Interviewer: The target is a DUF427 domain-containing protein: MKALVGDTVVAEAASEAVVLVEGNAYFPPDSVTADVLRDSPTPYTCPWKGRARYHDVVIGETVLRDGAWSYPDIKESAAVRVGRDFSGYVAFDVREVRIEN

The starting binder is a nanobody, numbered sequentially along its chain: QWQLVESGGGLVQAGGSLRLSCTASGRTISNDFLGWYRQTAGNEREWVAYIDDYGYTYYADSVKGRFTISRDNAKNTVYLQMNSLKPEDTAVYYCAATQSRIIRLSGTDTVDSWGQGTPVTVSS

How does it sit?

Designer: Its CDR3 runs alongside a target strand, making backbone hydrogen bonds with target Glu61, Val63 and Arg65. CDR1 rests against that arginine, and CDR2 reaches toward target Arg38 and Pro41. These structures, like every gain, loss or unchanged result discussed here, are computed rather than measured.

Interviewer: What does p.Tyr58Arg do in the binder's CDR2?

Designer: The tyrosine hydrogen-bonds to target Arg38 and lies against it and Val63. Predicted affinity rises, making this variant the reference, the design that later mutations build on and are compared with. The arginine bonds to the backbone of target Gly60, though that alone may not explain the gain.

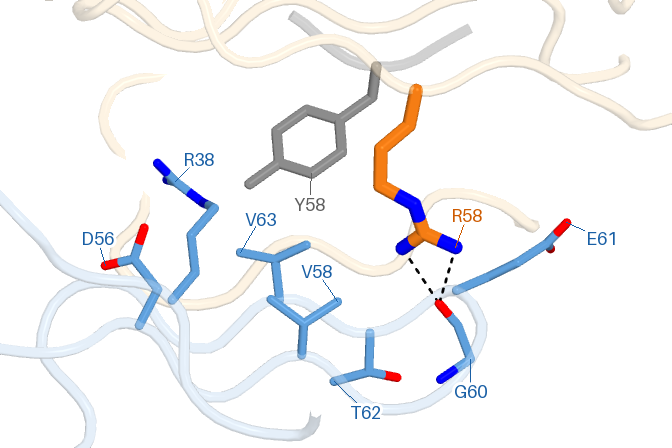
The p.Tyr58Arg site, with the old side chain gray, the new one orange, and target residues including Arg38, Gly60 and Val63 blue. Here and below, any dashes link polar atoms that lie close in one sampled model; only those that persist from model to model count as bonds in the text.

Interviewer: And p.Asp53Ser/p.Arg58Tyr?

Designer: In CDR2, Asp53 forms a salt bridge with target Arg65, while Arg58 has that backbone contact. The pair is predicted to be beneficial and is carried forward. Ser53 only grazes target Arg65, the restored tyrosine meets target Val58 and Val63, and binder Asn31 and Ile103 gain contacts with Arg65. The loops may settle better, but neither mutation can take the credit alone.

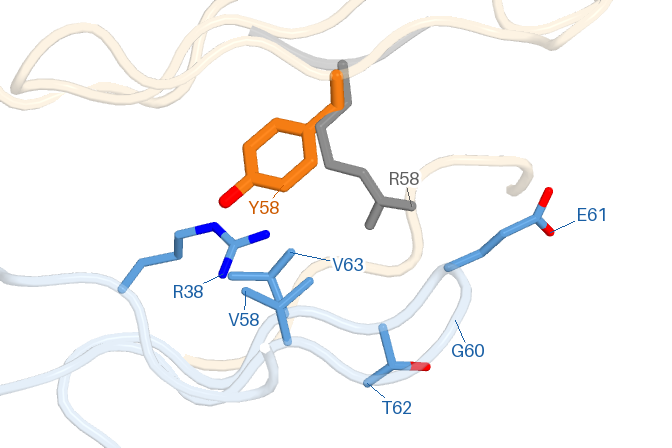
The p.Arg58Tyr site with target Arg38, Val58, Gly60 and Val63.

Interviewer: What about p.Asp52Ser/p.Tyr54Phe, in the same loop?

Designer: Asp52 sits near target Asp56, and Tyr54 leans on target Asp39 and Pro41. Predicted affinity is much higher, and this becomes the reference. Ser52 has no lasting contact, while Phe54 covers target Asp39, Ser40 and Pro41. Relief of repulsion between the aspartates is plausible, although the mutations are not separated.

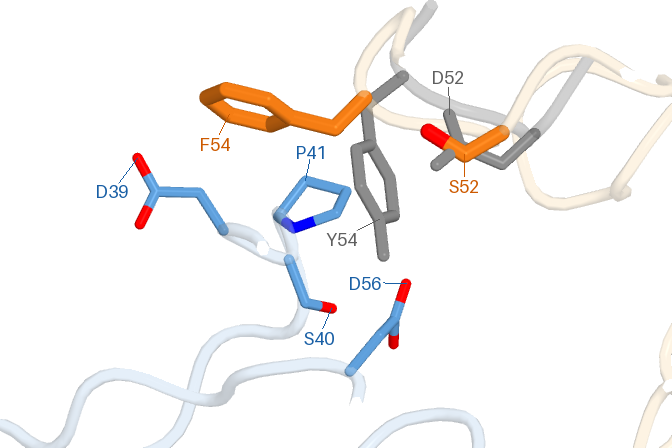
The p.Asp52Ser/p.Tyr54Phe sites with target Asp39, Ser40, Pro41 and Asp56.

Interviewer: How does p.Ile103Tyr/p.Ser106Leu fare in CDR3?

Designer: Ile103 pairs its backbone with target Val63, and Ser106 hydrogen-bonds to target Glu61. This variant is expected to be a far weaker binder. It cannot be placed reliably on the target, so crowding by the larger side chains and loss of the serine's bond are only guesses.

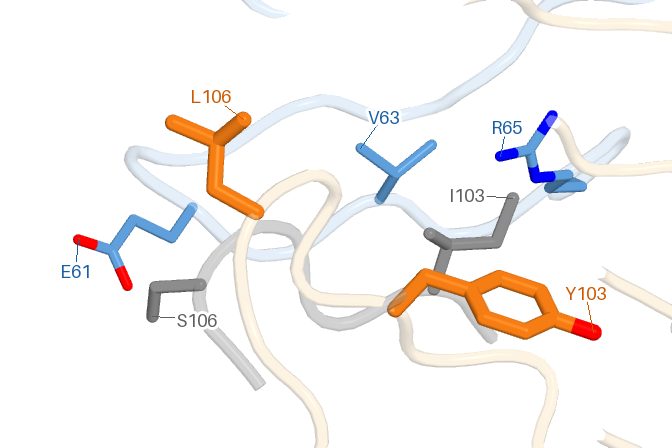
The p.Ile103Tyr/p.Ser106Leu sites with target Glu61, Val63 and Arg65.

Interviewer: What happens with p.Ser53Asp?

Designer: In the reference, Ser53 touches target Pro41. The reversal is predicted to be neutral, so serine stays. The salt bridge to target Arg65 returns, while binder Tyr56 loses its packing against target Asp39. The bridge may only just repay the cost of taking water away from its charges.

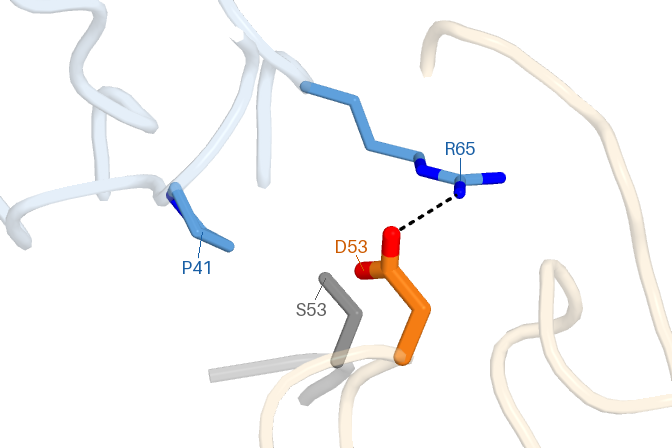
The p.Ser53Asp site with target Pro41 and Arg65.

Interviewer: And p.Tyr58His?

Designer: Here Tyr58 only brushes target Arg38, Val58 and Val63. Predicted affinity falls sharply. Histidine bonds to the backbone of target Gly60, as arginine does, so that bond is no guarantee of a gain. Binder Phe33 and Leu105 both lose contact with target Val63, which may contribute.

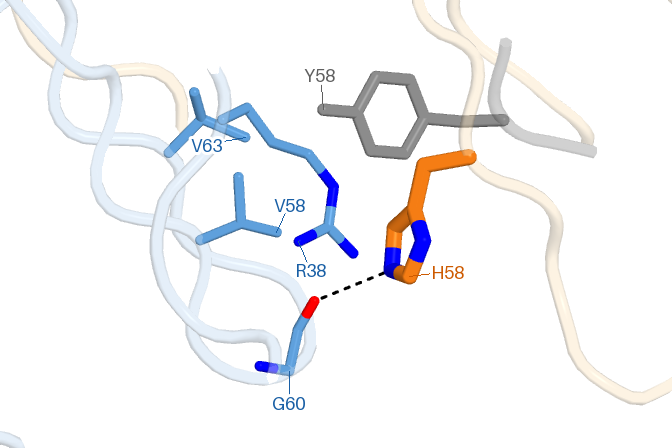
The p.Tyr58His site with target Arg38, Val58, Gly60 and Val63.

Interviewer: What of p.Phe33Met/p.Arg101Gly?

Designer: Phe33, in CDR1, lies against target Val63 and Arg65. Arg101, in CDR3, pairs its backbone with target Arg65, forms a salt bridge with Glu96 and touches the like-charged Arg95. The combination is expected to hurt badly. No dependable arrangement emerges, so contacts cannot show how the blame divides.

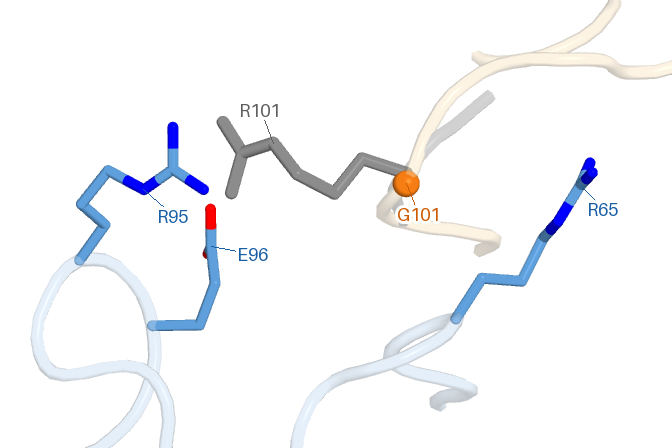
The p.Arg101Gly site with target Arg65, Arg95 and Glu96.

Interviewer: How about p.Phe33Leu/p.Phe54Tyr?

Designer: Phe33 has those same partners, and Phe54 covers the target from Asp39 to Pro41. This is predicted to be strongly deleterious, again with no trustworthy placement. Since the starting design accommodates Tyr54, suspicion falls on losing the ring at binder position 33, but that remains an inference.

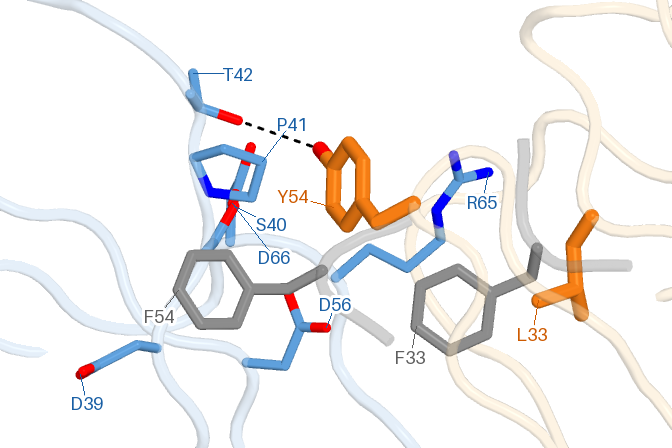
The p.Phe33Leu/p.Phe54Tyr sites with target Asp39, Pro41, Asp56 and Arg65.

Interviewer: What does p.Tyr56Gln do?

Designer: This CDR2 tyrosine lies over target Arg38 and Asp39 and hydrogen-bonds to the latter's backbone. Predicted affinity is lower. Glutamine makes only glancing contact with Arg38, suggesting that a flexible amide cannot replace the broad ring and its hydroxyl.

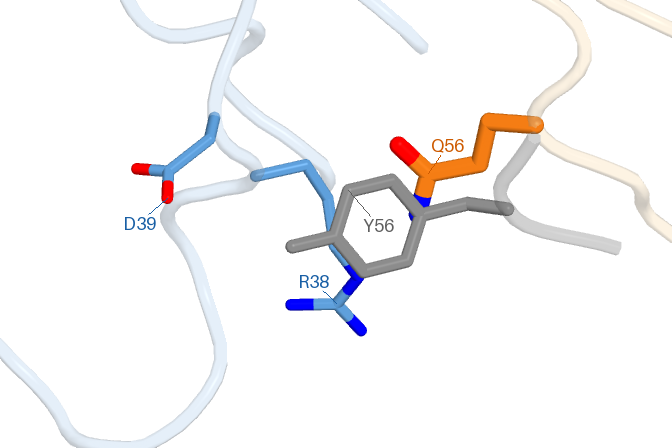
The p.Tyr56Gln site with target Arg38 and Asp39.

Interviewer: And p.Arg101Gly by itself?

Designer: The arginine engages target Arg65, Arg95 and Glu96. Replacing it is expected to hurt, though less than when Phe33 changes too. Glycine keeps the backbone bond to Arg65 but loses the packing and salt bridge, which probably outweigh any repulsion from Arg95. It may also loosen the loop.

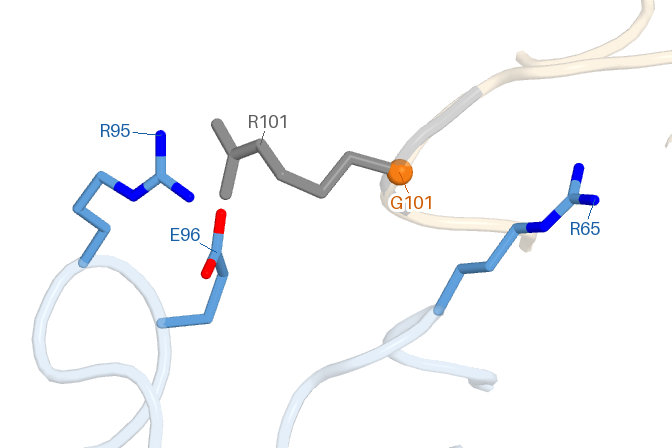
The p.Arg101Gly site alongside target Arg65, Arg95 and Glu96.

Interviewer: What about p.Leu105Arg, further along CDR3?

Designer: Leu105 bonds backbone to backbone with target Glu61 and nestles against it and Val63. Predicted affinity falls steeply. The complex is too uncertain to reveal new contacts, but a long, charged side chain may suit the nonpolar valine surface poorly, even with a glutamate nearby.

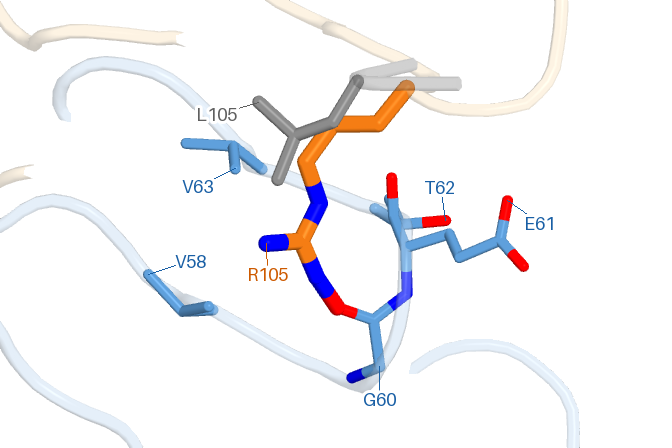
The p.Leu105Arg site with target Val58, Glu61 and Val63.

Interviewer: How does p.Phe54Gly fare?

Designer: The ring spans target Asp39, Ser40 and Pro41. The glycine variant is expected to be a stronger binder and becomes the reference. It hardly reaches Asp39 and Pro41, and nothing is gained elsewhere, so contacts do not explain the result. Perhaps glycine lets CDR2 turn with less strain.

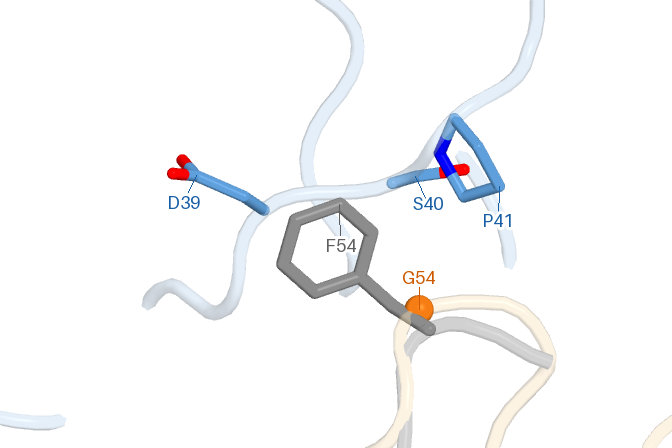
The p.Phe54Gly site with target Asp39, Ser40 and Pro41.

Interviewer: And p.Asp32Ala in CDR1?

Designer: Asp32 just skims target Arg65. Predicted affinity is essentially unchanged, and the aspartate stays. Alanine has no stable partner, and a backbone hydrogen bond to Arg65 passes from binder Asn31 to Ser100, apparently an even trade.

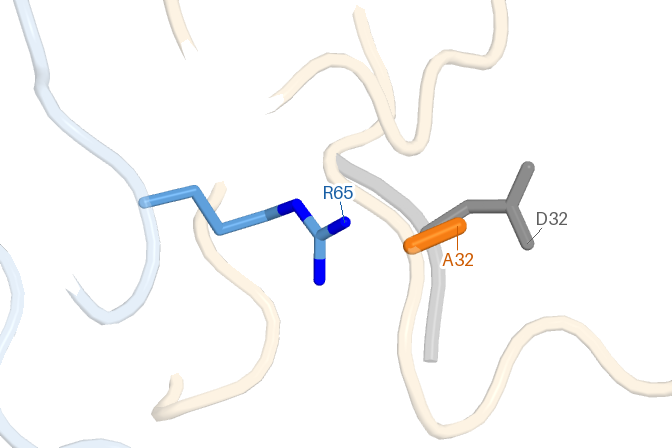
The p.Asp32Ala site with target Arg65.

Interviewer: What happens with p.Gln99Asn/p.Ile103Val?

Designer: In CDR3, Gln99 has marginal contact with target Arg65, and Ile103 makes its backbone bond with target Val63. The pair is predicted to be neutral and is not kept. Asn99 hydrogen-bonds to Arg65, while Val103 retains the backbone bond and also touches that arginine. Extra contacts need not raise predicted affinity.

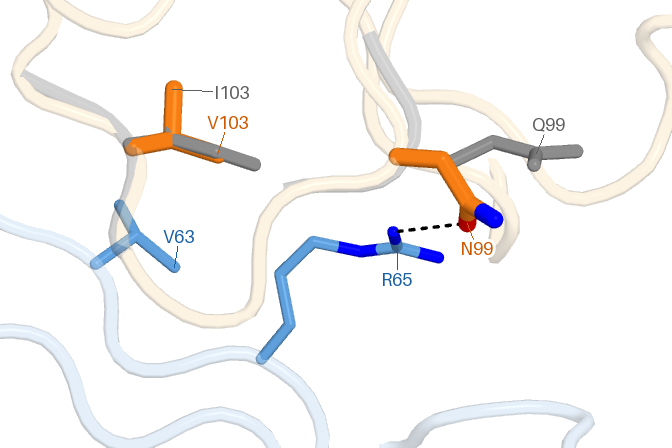
The p.Gln99Asn/p.Ile103Val sites with target Val63 and Arg65.

Interviewer: What about p.Phe33Val/p.Tyr58Phe?

Designer: Phe33 now contacts target Asp56, Val63 and Arg65, and Tyr58 rests on target Val58. Predicted affinity is far lower. Val33 reaches only Arg65, whereas Phe58 touches both target valines. The shrunken contact at position 33 is a likely cause, though the missing hydroxyl at 58 could matter too.

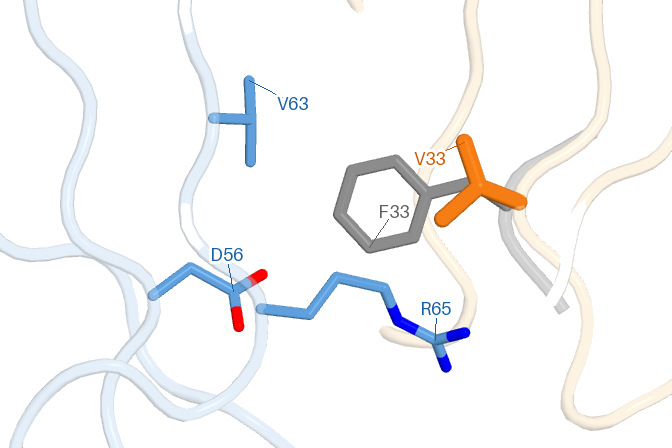
The p.Phe33Val site with target Asp56, Val63 and Arg65.

Interviewer: And p.Asp109Val?

Designer: This CDR3 aspartate has no persistent contact with the target. Predicted affinity holds level, so the reference stands. Valine makes none either, and although binder Arg104 gains a hydrogen bond to target Thr62, position 109 seems peripheral.

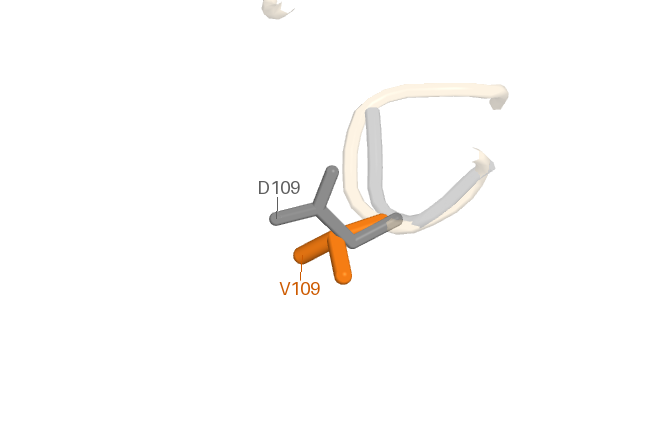
The p.Asp109Val site, with no target residue near enough to draw.

Interviewer: What does p.Tyr58Asp do?

Designer: The tyrosine sits against target Val58. The mutation is predicted to be deleterious. Aspartate finds no steady partner, and binder Phe33, Ser53 and Leu105 each lose a contact, although binder Trp47 and Tyr50 gain some. A short, charged side chain probably covers this nonpolar patch poorly.

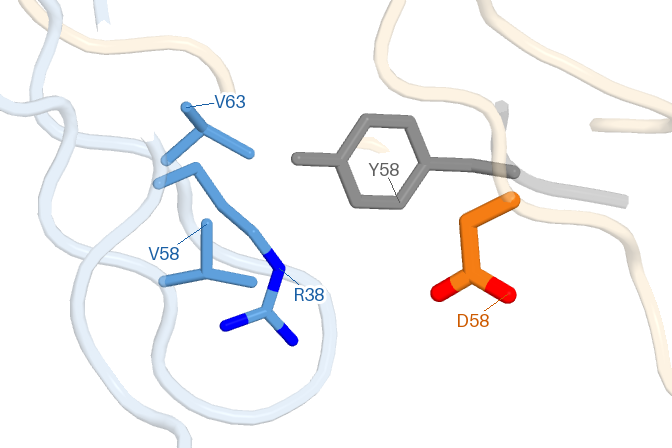
The p.Tyr58Asp site with target Arg38, Val58 and Val63.

Interviewer: And p.Ile103Val alone?

Designer: Ile103 holds target Val63 through its backbone. The change is expected neither to help nor to hurt, and isoleucine stays. Valine preserves that bond and touches target Arg65, while binder Phe33 and Tyr58 each shed a contact. Isoleucine and valine both branch near the backbone and favor strands, which may explain the tolerance.

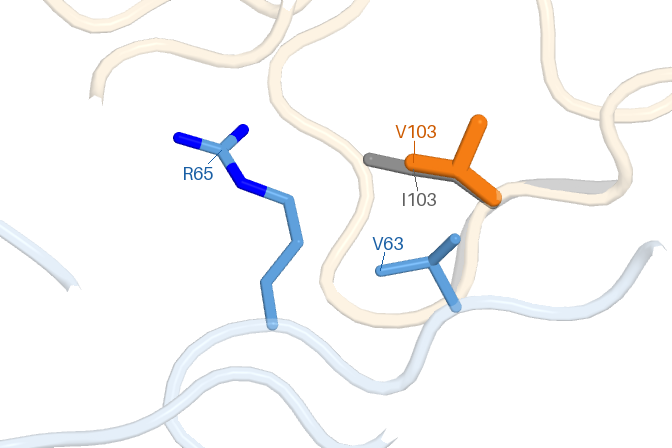
The p.Ile103Val site with target Val63 and Arg65.

Interviewer: Which design comes out best overall?

Designer: The one carrying p.Asp52Ser/p.Asp53Ser/p.Tyr54Gly relative to the start. It is expected to be a much stronger binder, and its interface is modelled with confidence. Its sequence is: QWQLVESGGGLVQAGGSLRLSCTASGRTISNDFLGWYRQTAGNEREWVAYISSGGYTYYADSVKGRFTISRDNAKNTVYLQMNSLKPEDTAVYYCAATQSRIIRLSGTDTVDSWGQGTPVTVSS

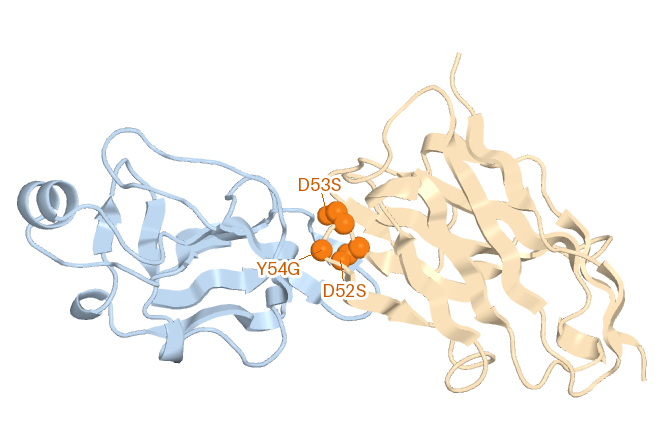
The whole final complex, with the target pale blue, the binder pale orange and side chains that differ from the start as orange spheres.

Interviewer: So what does this target want from a binder?

Designer: The predictions favor a CDR3 whose backbone pairs with target Glu61, Val63 and Arg65. Along that binder loop, they favor arginine at 101 to reach target Glu96, isoleucine or valine at 103, and leucine at 105. Binder Ile102 adds packing against target Leu64, and Ser106 a hydrogen bond to target Glu61.

Around that, they favor binder aromatics: Tyr56 over target Arg38 and Asp39, and probably Phe33 over target Val63 and Arg65, though it is never changed alone. At binder position 58, tyrosine beats histidine and aspartate, while arginine is preferred in the starting background. Small, uncharged residues suit binder positions 52 to 54, with aspartate tolerated at 53.

The predictions argue against trimming binder Arg101, putting arginine at 105, enlarging 103 and 106 together, giving up the ring at 56 or probably 33, and, more tentatively, placing an acid beside target Asp56.